# Designing a minibinder against a ribosomal-protein-alanine N-acetyltransferase

The target is a ribosomal-protein-alanine N-acetyltransferase from the TACK group of archaea, possibly a single domain of the protein.

Target sequence: MLLKVVIRRARPSDLGGVVEVENLSFDRPYPPDLFYMFLLLHGDLFYVASVGGLIVGYVIATKRCSGVGHILSLAVRPEWRRRRIGSSLMKAVLEKLKSQGVDQVVLEVAVSNTRAIFFYESLGFQRTSVIKGYYPWGEDAYLMIKRLREDEH

The site centres on a largely hydrophobic helical stretch: Asp33, Leu34, Tyr36, Met37, Phe38, Leu40, Leu41 and His42. It is flanked by Tyr30 and Pro31 in a loop, and by Lys63 and Arg64 in a strand that leads to Cys65.

The binder is an 88-residue helical protein with this starting sequence: DEAEEWRELIERIEEALEEIDSEENPEIKDFLERLLSFLKRMEERGRFNPQILYHAYEFLEELGRRLRDERDTRSARIFARRIRRRRF

The two are predicted to dock like this:
Amino acid sequence: MLLKVVIRRARPSDLGGVVEVENLSFDRPYPPDLFYMFLLLHGDLFYVASVGGLIVGYVIATKRCSGVGHILSLAVRPEWRRRRIGSSLMKAVLEKLKSQGVDQVVLEVAVSNTRAIFFYESLGFQRTSVIKGYYPWGEDAYLMIKRLREDEH
Amino acid sequence: DEAEEWRELIERIEEALEEIDSEENPEIKDFLERLLSFLKRMEERGRFNPQILYHAYEFLEELGRRLRDERDTRSARIFARRIRRRRF
Repeated sequence: MLLKVVIRRARPSDLGGVVEVENLSFDRPYPPDLFYMFLLLHGDLFYVASVGGLIVGYVIATKRCSGVGHILSLAVRPEWRRRRIGSSLMKAVLEKLKSQGVDQVVLEVAVSNTRAIFFYESLGFQRTSVIKGYYPWGEDAYLMIKRLREDEH
Repeated sequence: DEAEEWRELIERIEEALEEIDSEENPEIKDFLERLLSFLKRMEERGRFNPQILYHAYEFLEELGRRLRDERDTRSARIFARRIRRRRF
């Protein structure tokens, strides 16, 4: 039986699942209290992917004071990757940012993370510059930018 | 010490709230009030996570530049780089 993937805004009851996805996805996971802060401050830009009640992915963005959208974090549970869940999460948050008047969205990605770079390029992000020594281990990041346009729904 | 830095951040937010014209910046005022409430709740619980402090200060520095502040965005971006996670 194929369960339906639901993309929706995060709720406080989801935070345990979000933290689990985070711990499975990153070597230096954000602490749980940071996700709680994101939910309180940026809840309209915090989405989860749910399958049968299981949180399998999340995305968090902010709207900077300049009006630029910024993708803070995106993660999908390892066993659920390559099923377009990441794309669905990004689409939801990008459409919300667009509805809020954002016309430009940025993110950072490790220069060695070829798979993530291709993923973001498939969504219309373009590499624009290199941020030297962005990560704690000294690796550079690409700054990637997507312009949100009326005809790109 | 983390508790002292937390108290200082709270005070900076309270000062910003006193200076903000709510009719010109209602969304910013609302955001700062929610951030303040969150920080005070964590203070009462003794939970002084440095990553939360960092993200809050990054927001305040960007806000200050928008309103009437001359603070350096470069410092906030350098600090953000130091807490980034490894890829996955």

All structures and outcomes here are model predictions, and experiments might show something different. Every change is to the binder, and each design is compared with its parent, the best design so far. The first parent has no reliable placement on the target.

## Helices 2 and 3 and the loop between them

What happens with Arg41 to Trp in helix 2, together with Arg47 to Met, Asn49 to Met and Arg82 to Ser in loops?

Result: the design ranks lower. Neither it nor the parent docks convincingly, so contacts cannot explain the difference. The starting sequence stays.

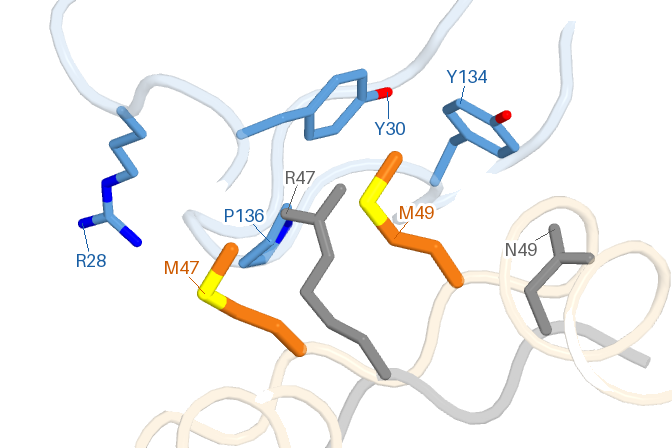
Asn49 to Met and Arg47 to Met near target Arg28, Tyr30, Tyr134 and Pro136, with the old binder laid onto the new pose (old side chains gray, new ones orange, target residues blue). Each close-up shows one of several predicted models, with close polar atoms joined by dashes; the description keeps to bonds found in a majority of the models.

What about shortening two side chains in helix 3, Ile52 to Val and Glu62 to Asp?

Result: the design is more likely to bind, by the model, and becomes the parent. A defined pose appears. Val52 rests against target Asp33 and Leu34, while Asp62 meets target Arg64 and Cys65 and hydrogen-bonds to the Cys65 backbone. Shorter side chains may let the helix sit closer, though neither change can be credited alone.

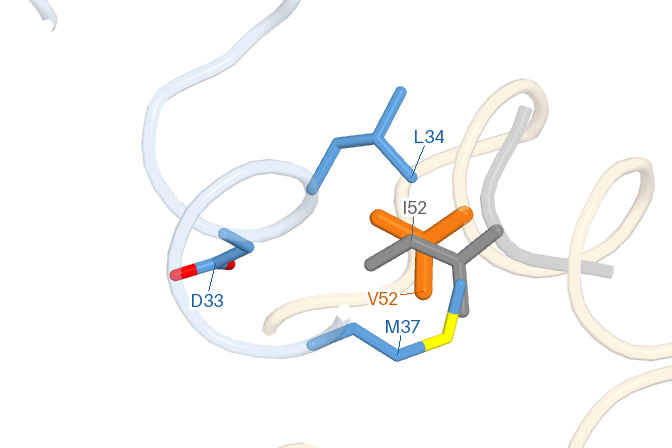
Ile52 to Val, with target Asp33, Leu34 and Met37.

Suppose helix 3 now takes Gln51 to Ala and Val52 back to Ile?

Result: the pair is expected to hurt, and is dropped. In the parent, Gln51 lies against target Pro31 and Val52 against Asp33 and Leu34; now the pose is uncertain. Alanine may be too short to reach, or isoleucine too bulky to fit.

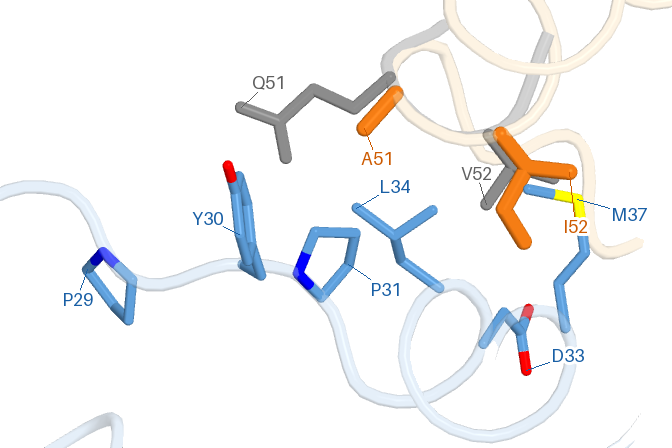
Val52 to Ile and Gln51 to Ala, laid onto the parent's pose near target Pro31, Asp33, Leu34 and Met37.

## The target's helical face

How does the binder take Phe31 to Leu, Leu35 to Phe and Arg41 to His in helix 2, plus Ala56 to Leu in helix 3?

Result: it ranks far lower, and the parent stands. The parent's Phe31 and Leu35 cover target Leu41, with Leu35 also reaching Met37. Its Arg41 hydrogen-bonds to target Tyr36, and Ala56 grazes Met37. The new design has no dependable pose, perhaps because larger residues at 35 and 56 crowd Met37.

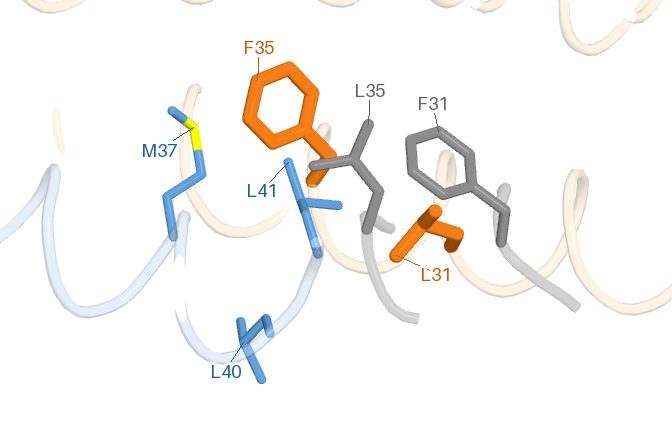
Leu35 to Phe and Phe31 to Leu, with target Met37, Leu40 and Leu41.

What follows from Arg34 to Phe in helix 2 and Arg47 to Lys in the next loop?

Result: binding is much less likely, by the model, so both are discarded. The parent's Arg34 hydrogen-bonds to the backbone of target Leu40, and Arg47 forms a salt bridge with target Asp33. Phenylalanine cannot donate that hydrogen bond, and lysine keeps the charge but lacks arginine's broad, forked tip. Either might explain why the binder no longer docks clearly.

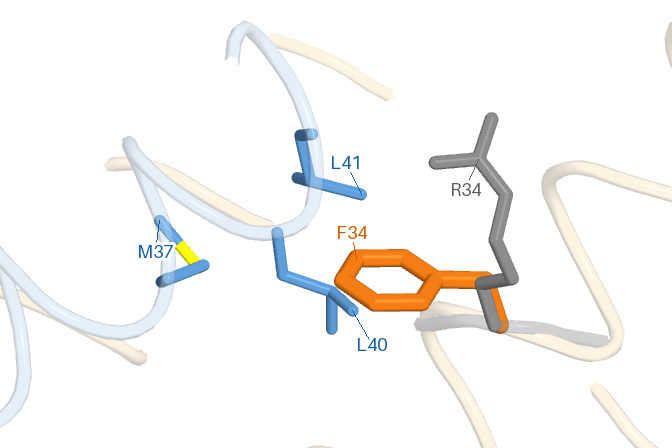
Arg34 to Phe, laid onto the parent's pose beside target Met37, Leu40 and Leu41.

## Helix 4 and the edge at target Arg64

Does Arg87 to His, at the end of helix 4, make a difference?

Result: the design ranks far lower and is set aside. Arg87 has no lasting contact with the target, yet the pose becomes unreliable. The contacts offer no explanation.

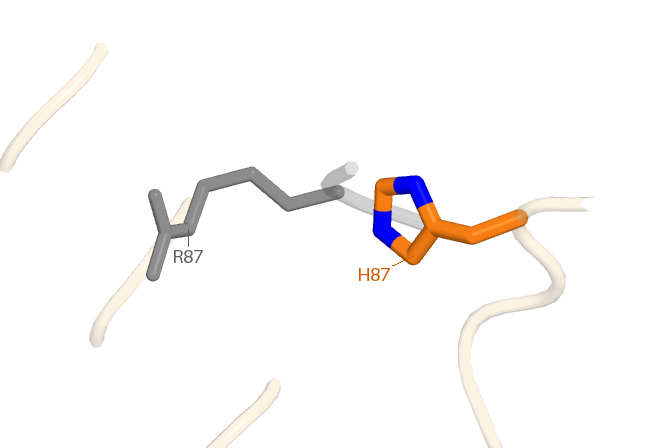
Arg87 to His, laid onto the parent's pose, with no target residue near enough to draw.

What do Arg41 to Met in helix 2 and Asp62 to Pro in helix 3 do?

Result: the design ranks about level, and the parent is kept. Met41 still touches target Tyr36 but cannot keep the hydrogen bond, and Pro62 gives up the contacts with target Arg64 and Cys65. The pose shifts and binder Met42 reaches Tyr36, which may compensate. Neither lost hydrogen bond seems indispensable.

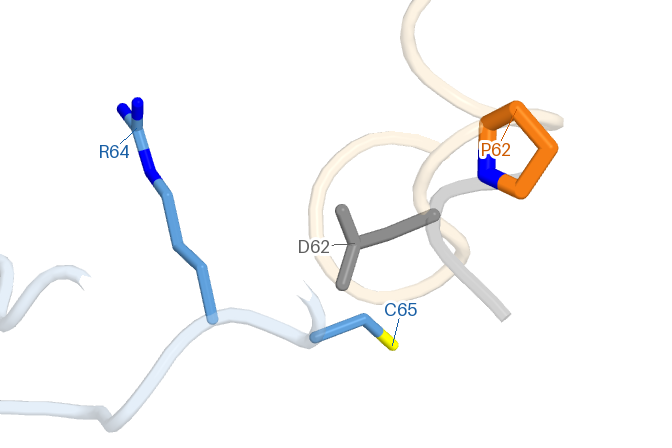
Asp62 to Pro, with target Arg64 and Cys65.

What if a charge in helix 3 is reversed, Arg65 to Glu?

Result: the modelled interaction gets much stronger, and this is the new parent. Neither side chain holds a steady target contact. The pose shifts, however: binder Arg34 gains a hydrogen bond to the backbone of target Leu41, and Met42 settles against target Tyr36. Plausibly, a negative charge suits the neighbourhood of target Lys63 and Arg64 better than a positive one.

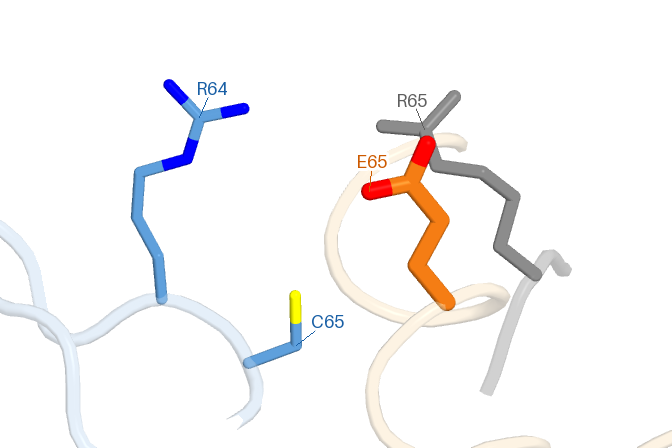
Arg65 to Glu, with target Arg64 and Cys65.

How does Arg86 to Phe, in helix 4, fare?

Result: it is expected to hurt badly, and the parent stays. Position 86 has no stable target contact with either residue. In a shifted pose, binder His55 meets target Phe38, but the contacts just gained by Arg34 and Met42 disappear. Why this distant change moves the binder is unclear.

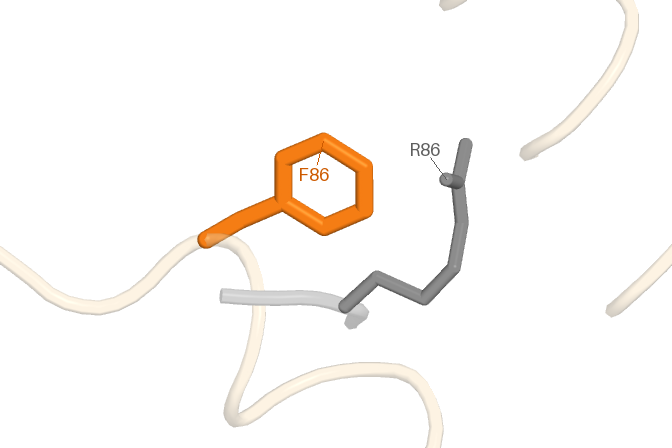
Arg86 to Phe, with the old binder laid onto the new pose and no target residue close enough to show.

## Helix 2 and the binder's far end

And if Arg86 to Phe comes with Phe31 to Lys, Met42 to Leu and Glu43 to Gln in helix 2?

Result: the design ranks far higher, and all four changes carry forward. Lys31 keeps the contact with target Leu41 and adds a hydrogen bond to its backbone, a good use of a long, greasy stem with a polar tip. Leu42 retains target Asp33 but leaves Tyr36, while Gln43 and Phe86 make no steady contact.

As the pose shifts, Arg34 and Arg41 lose their hydrogen bonds. Packing is gained between binder Arg34 and target Leu40, Leu35 and target Met37, and Phe38 and target Asp33. Since Phe86 alone ranks far lower, the benefit probably involves the helix 2 changes, though none is isolated.

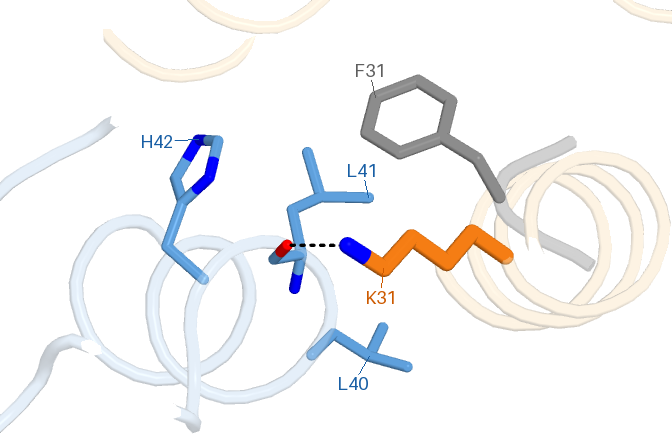
Phe31 to Lys, with target Leu40, Leu41 and His42.

What does Arg87 to His do in this parent?

Result: predicted binding is essentially unchanged, and Arg87 stays. Neither residue engages the target. The pose shifts, and binder Glu65 loses a contact it makes in this parent with target Cys65. Evidently the same change can matter greatly in one background and little in another.

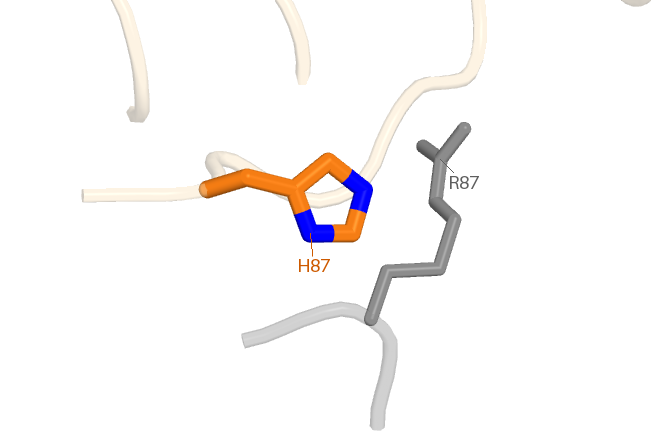
Arg87 to His, with the old binder laid onto the new pose and no target residue in drawing range.

What comes of Phe38 to Met in helix 2, Ala80 to Val and Arg82 to Gln in a loop, and Arg85 to Gln in helix 4?

Result: the design is far less likely to bind, by the model, and is not kept. No trustworthy pose remains. Of the four original residues, only Phe38 steadily touches the target, spanning Asp33, Tyr36, Met37 and Leu40. Losing its broad ring is the likeliest cause, although the distant changes may contribute.

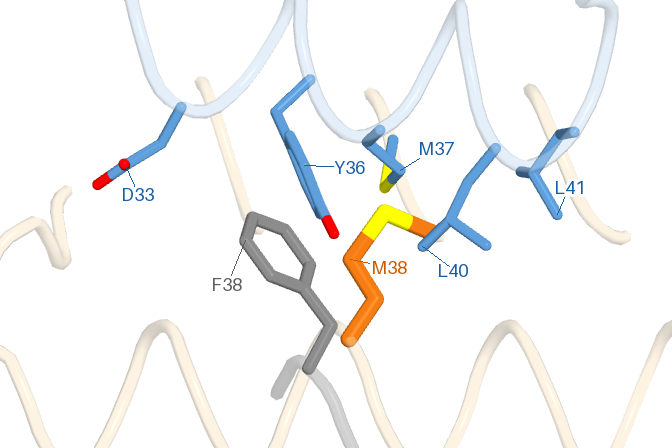
Phe38 to Met, laid onto the parent's pose among target Asp33, Tyr36, Met37, Leu40 and Leu41.

## Around target Pro31 and Leu34

What is the effect of Gln51 to Ile in helix 3, with Ala76 to Pro in a loop?

Result: the ranking hardly moves, so the parent remains. Ile51 lies against target Tyr30 and Pro31 as glutamine does, suggesting that this spot needs no polar tip. Position 76 stays out of contact. Binder Val52 gains target Met37, while Glu65 loses Cys65.

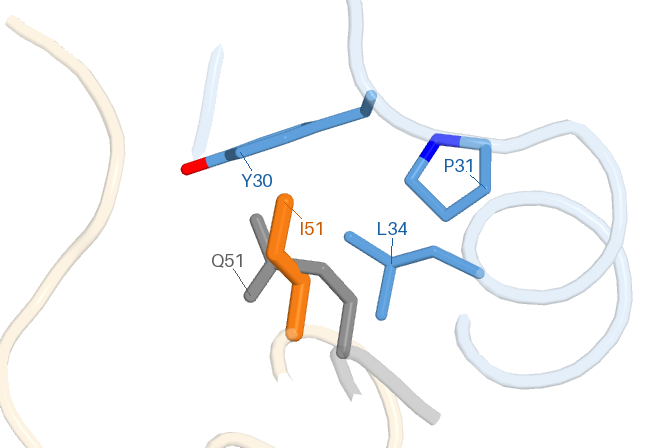
Gln51 to Ile, with target Tyr30, Pro31 and Leu34.

How about Arg41 to Glu in helix 2, Val52 to Gly and Ala56 to Ser in helix 3, and Arg85 to Gln in helix 4?

Result: the set is expected to hurt greatly, and is rejected. The binder cannot be placed with confidence. Glycine removes the side chain that meets target Asp33 and Leu34, and tends to loosen helices. That makes it the leading suspect, since Arg41 only brushes target Tyr36, Ala56 only brushes Met37, and Arg85 has no lasting contact.

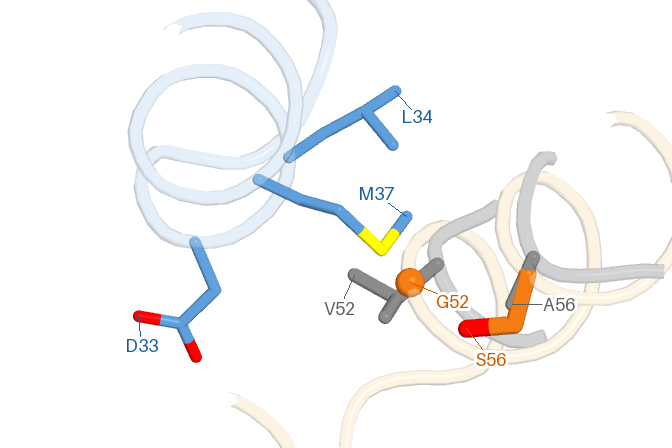
Val52 to Gly and Ala56 to Ser, with target Asp33, Leu34 and Met37.

What does Asn49 to Ser, in the loop before helix 3, bring?

Result: the design is about as likely to bind, by the model, and the parent is retained. Asn49 sits against target Pro31, which the shorter serine only skims. The pose differs, so a similar rank need not mean the same interface.

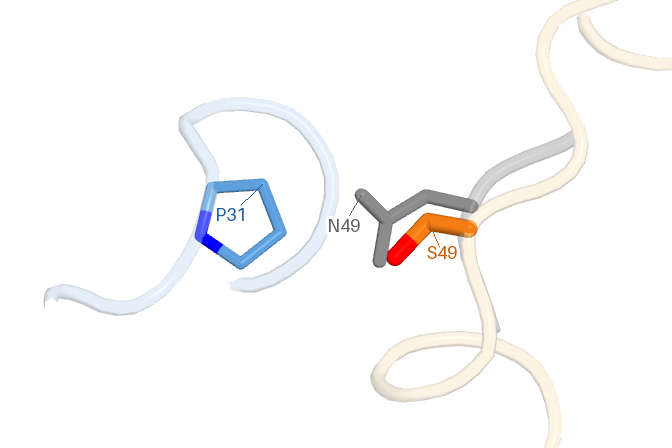
Asn49 to Ser, with target Pro31.

## What this target wants

The best design carries Lys31, Leu42, Gln43, Val52, Asp62, Glu65 and Phe86. It ranks far higher than the start and has a confidently predicted interface.

Final sequence: DEAEEWRELIERIEEALEEIDSEENPEIKDKLERLLSFLKRLQERGRFNPQVLYHAYEFLEDLGERLRDERDTRSARIFARRIRRFRF

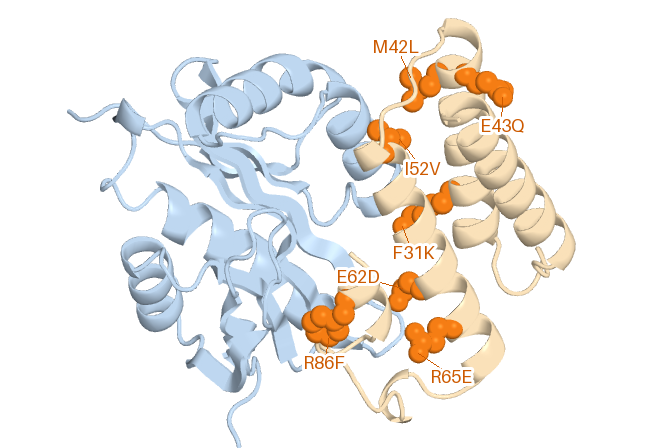
The final complex, with the target pale blue, the binder pale orange and side chains that differ from the start as orange spheres.

The predictions favor two helices covering the target's hydrophobic face. In binder helix 2, that means a broad aromatic ring at 38, leucines at 35 and 42, and long side chains at 31 and 34 beside target Leu41 and Leu40, with Lys31 bonding to the backbone. In the loop, Arg47 pairs with target Asp33.

In binder helix 3, they favor glutamine or isoleucine at 51 against target Tyr30 and Pro31, and a compact valine at 52. His55 covers target Leu34 and Phe38, and Phe59 covers Leu41, though neither binder position is varied. Asp62, Glu65 and Arg66 meet target Cys65, and the clearest single gain comes from making position 65 acidic.

The predictions argue against arginine at 65 and, less directly because the changes come in groups, against losing the ring at 38, replacing Arg34 and Arg47, resizing Val52, or adding bulk at 35 and 56. Even positions away from the interface, such as 86 and 87, need checking in each new parent.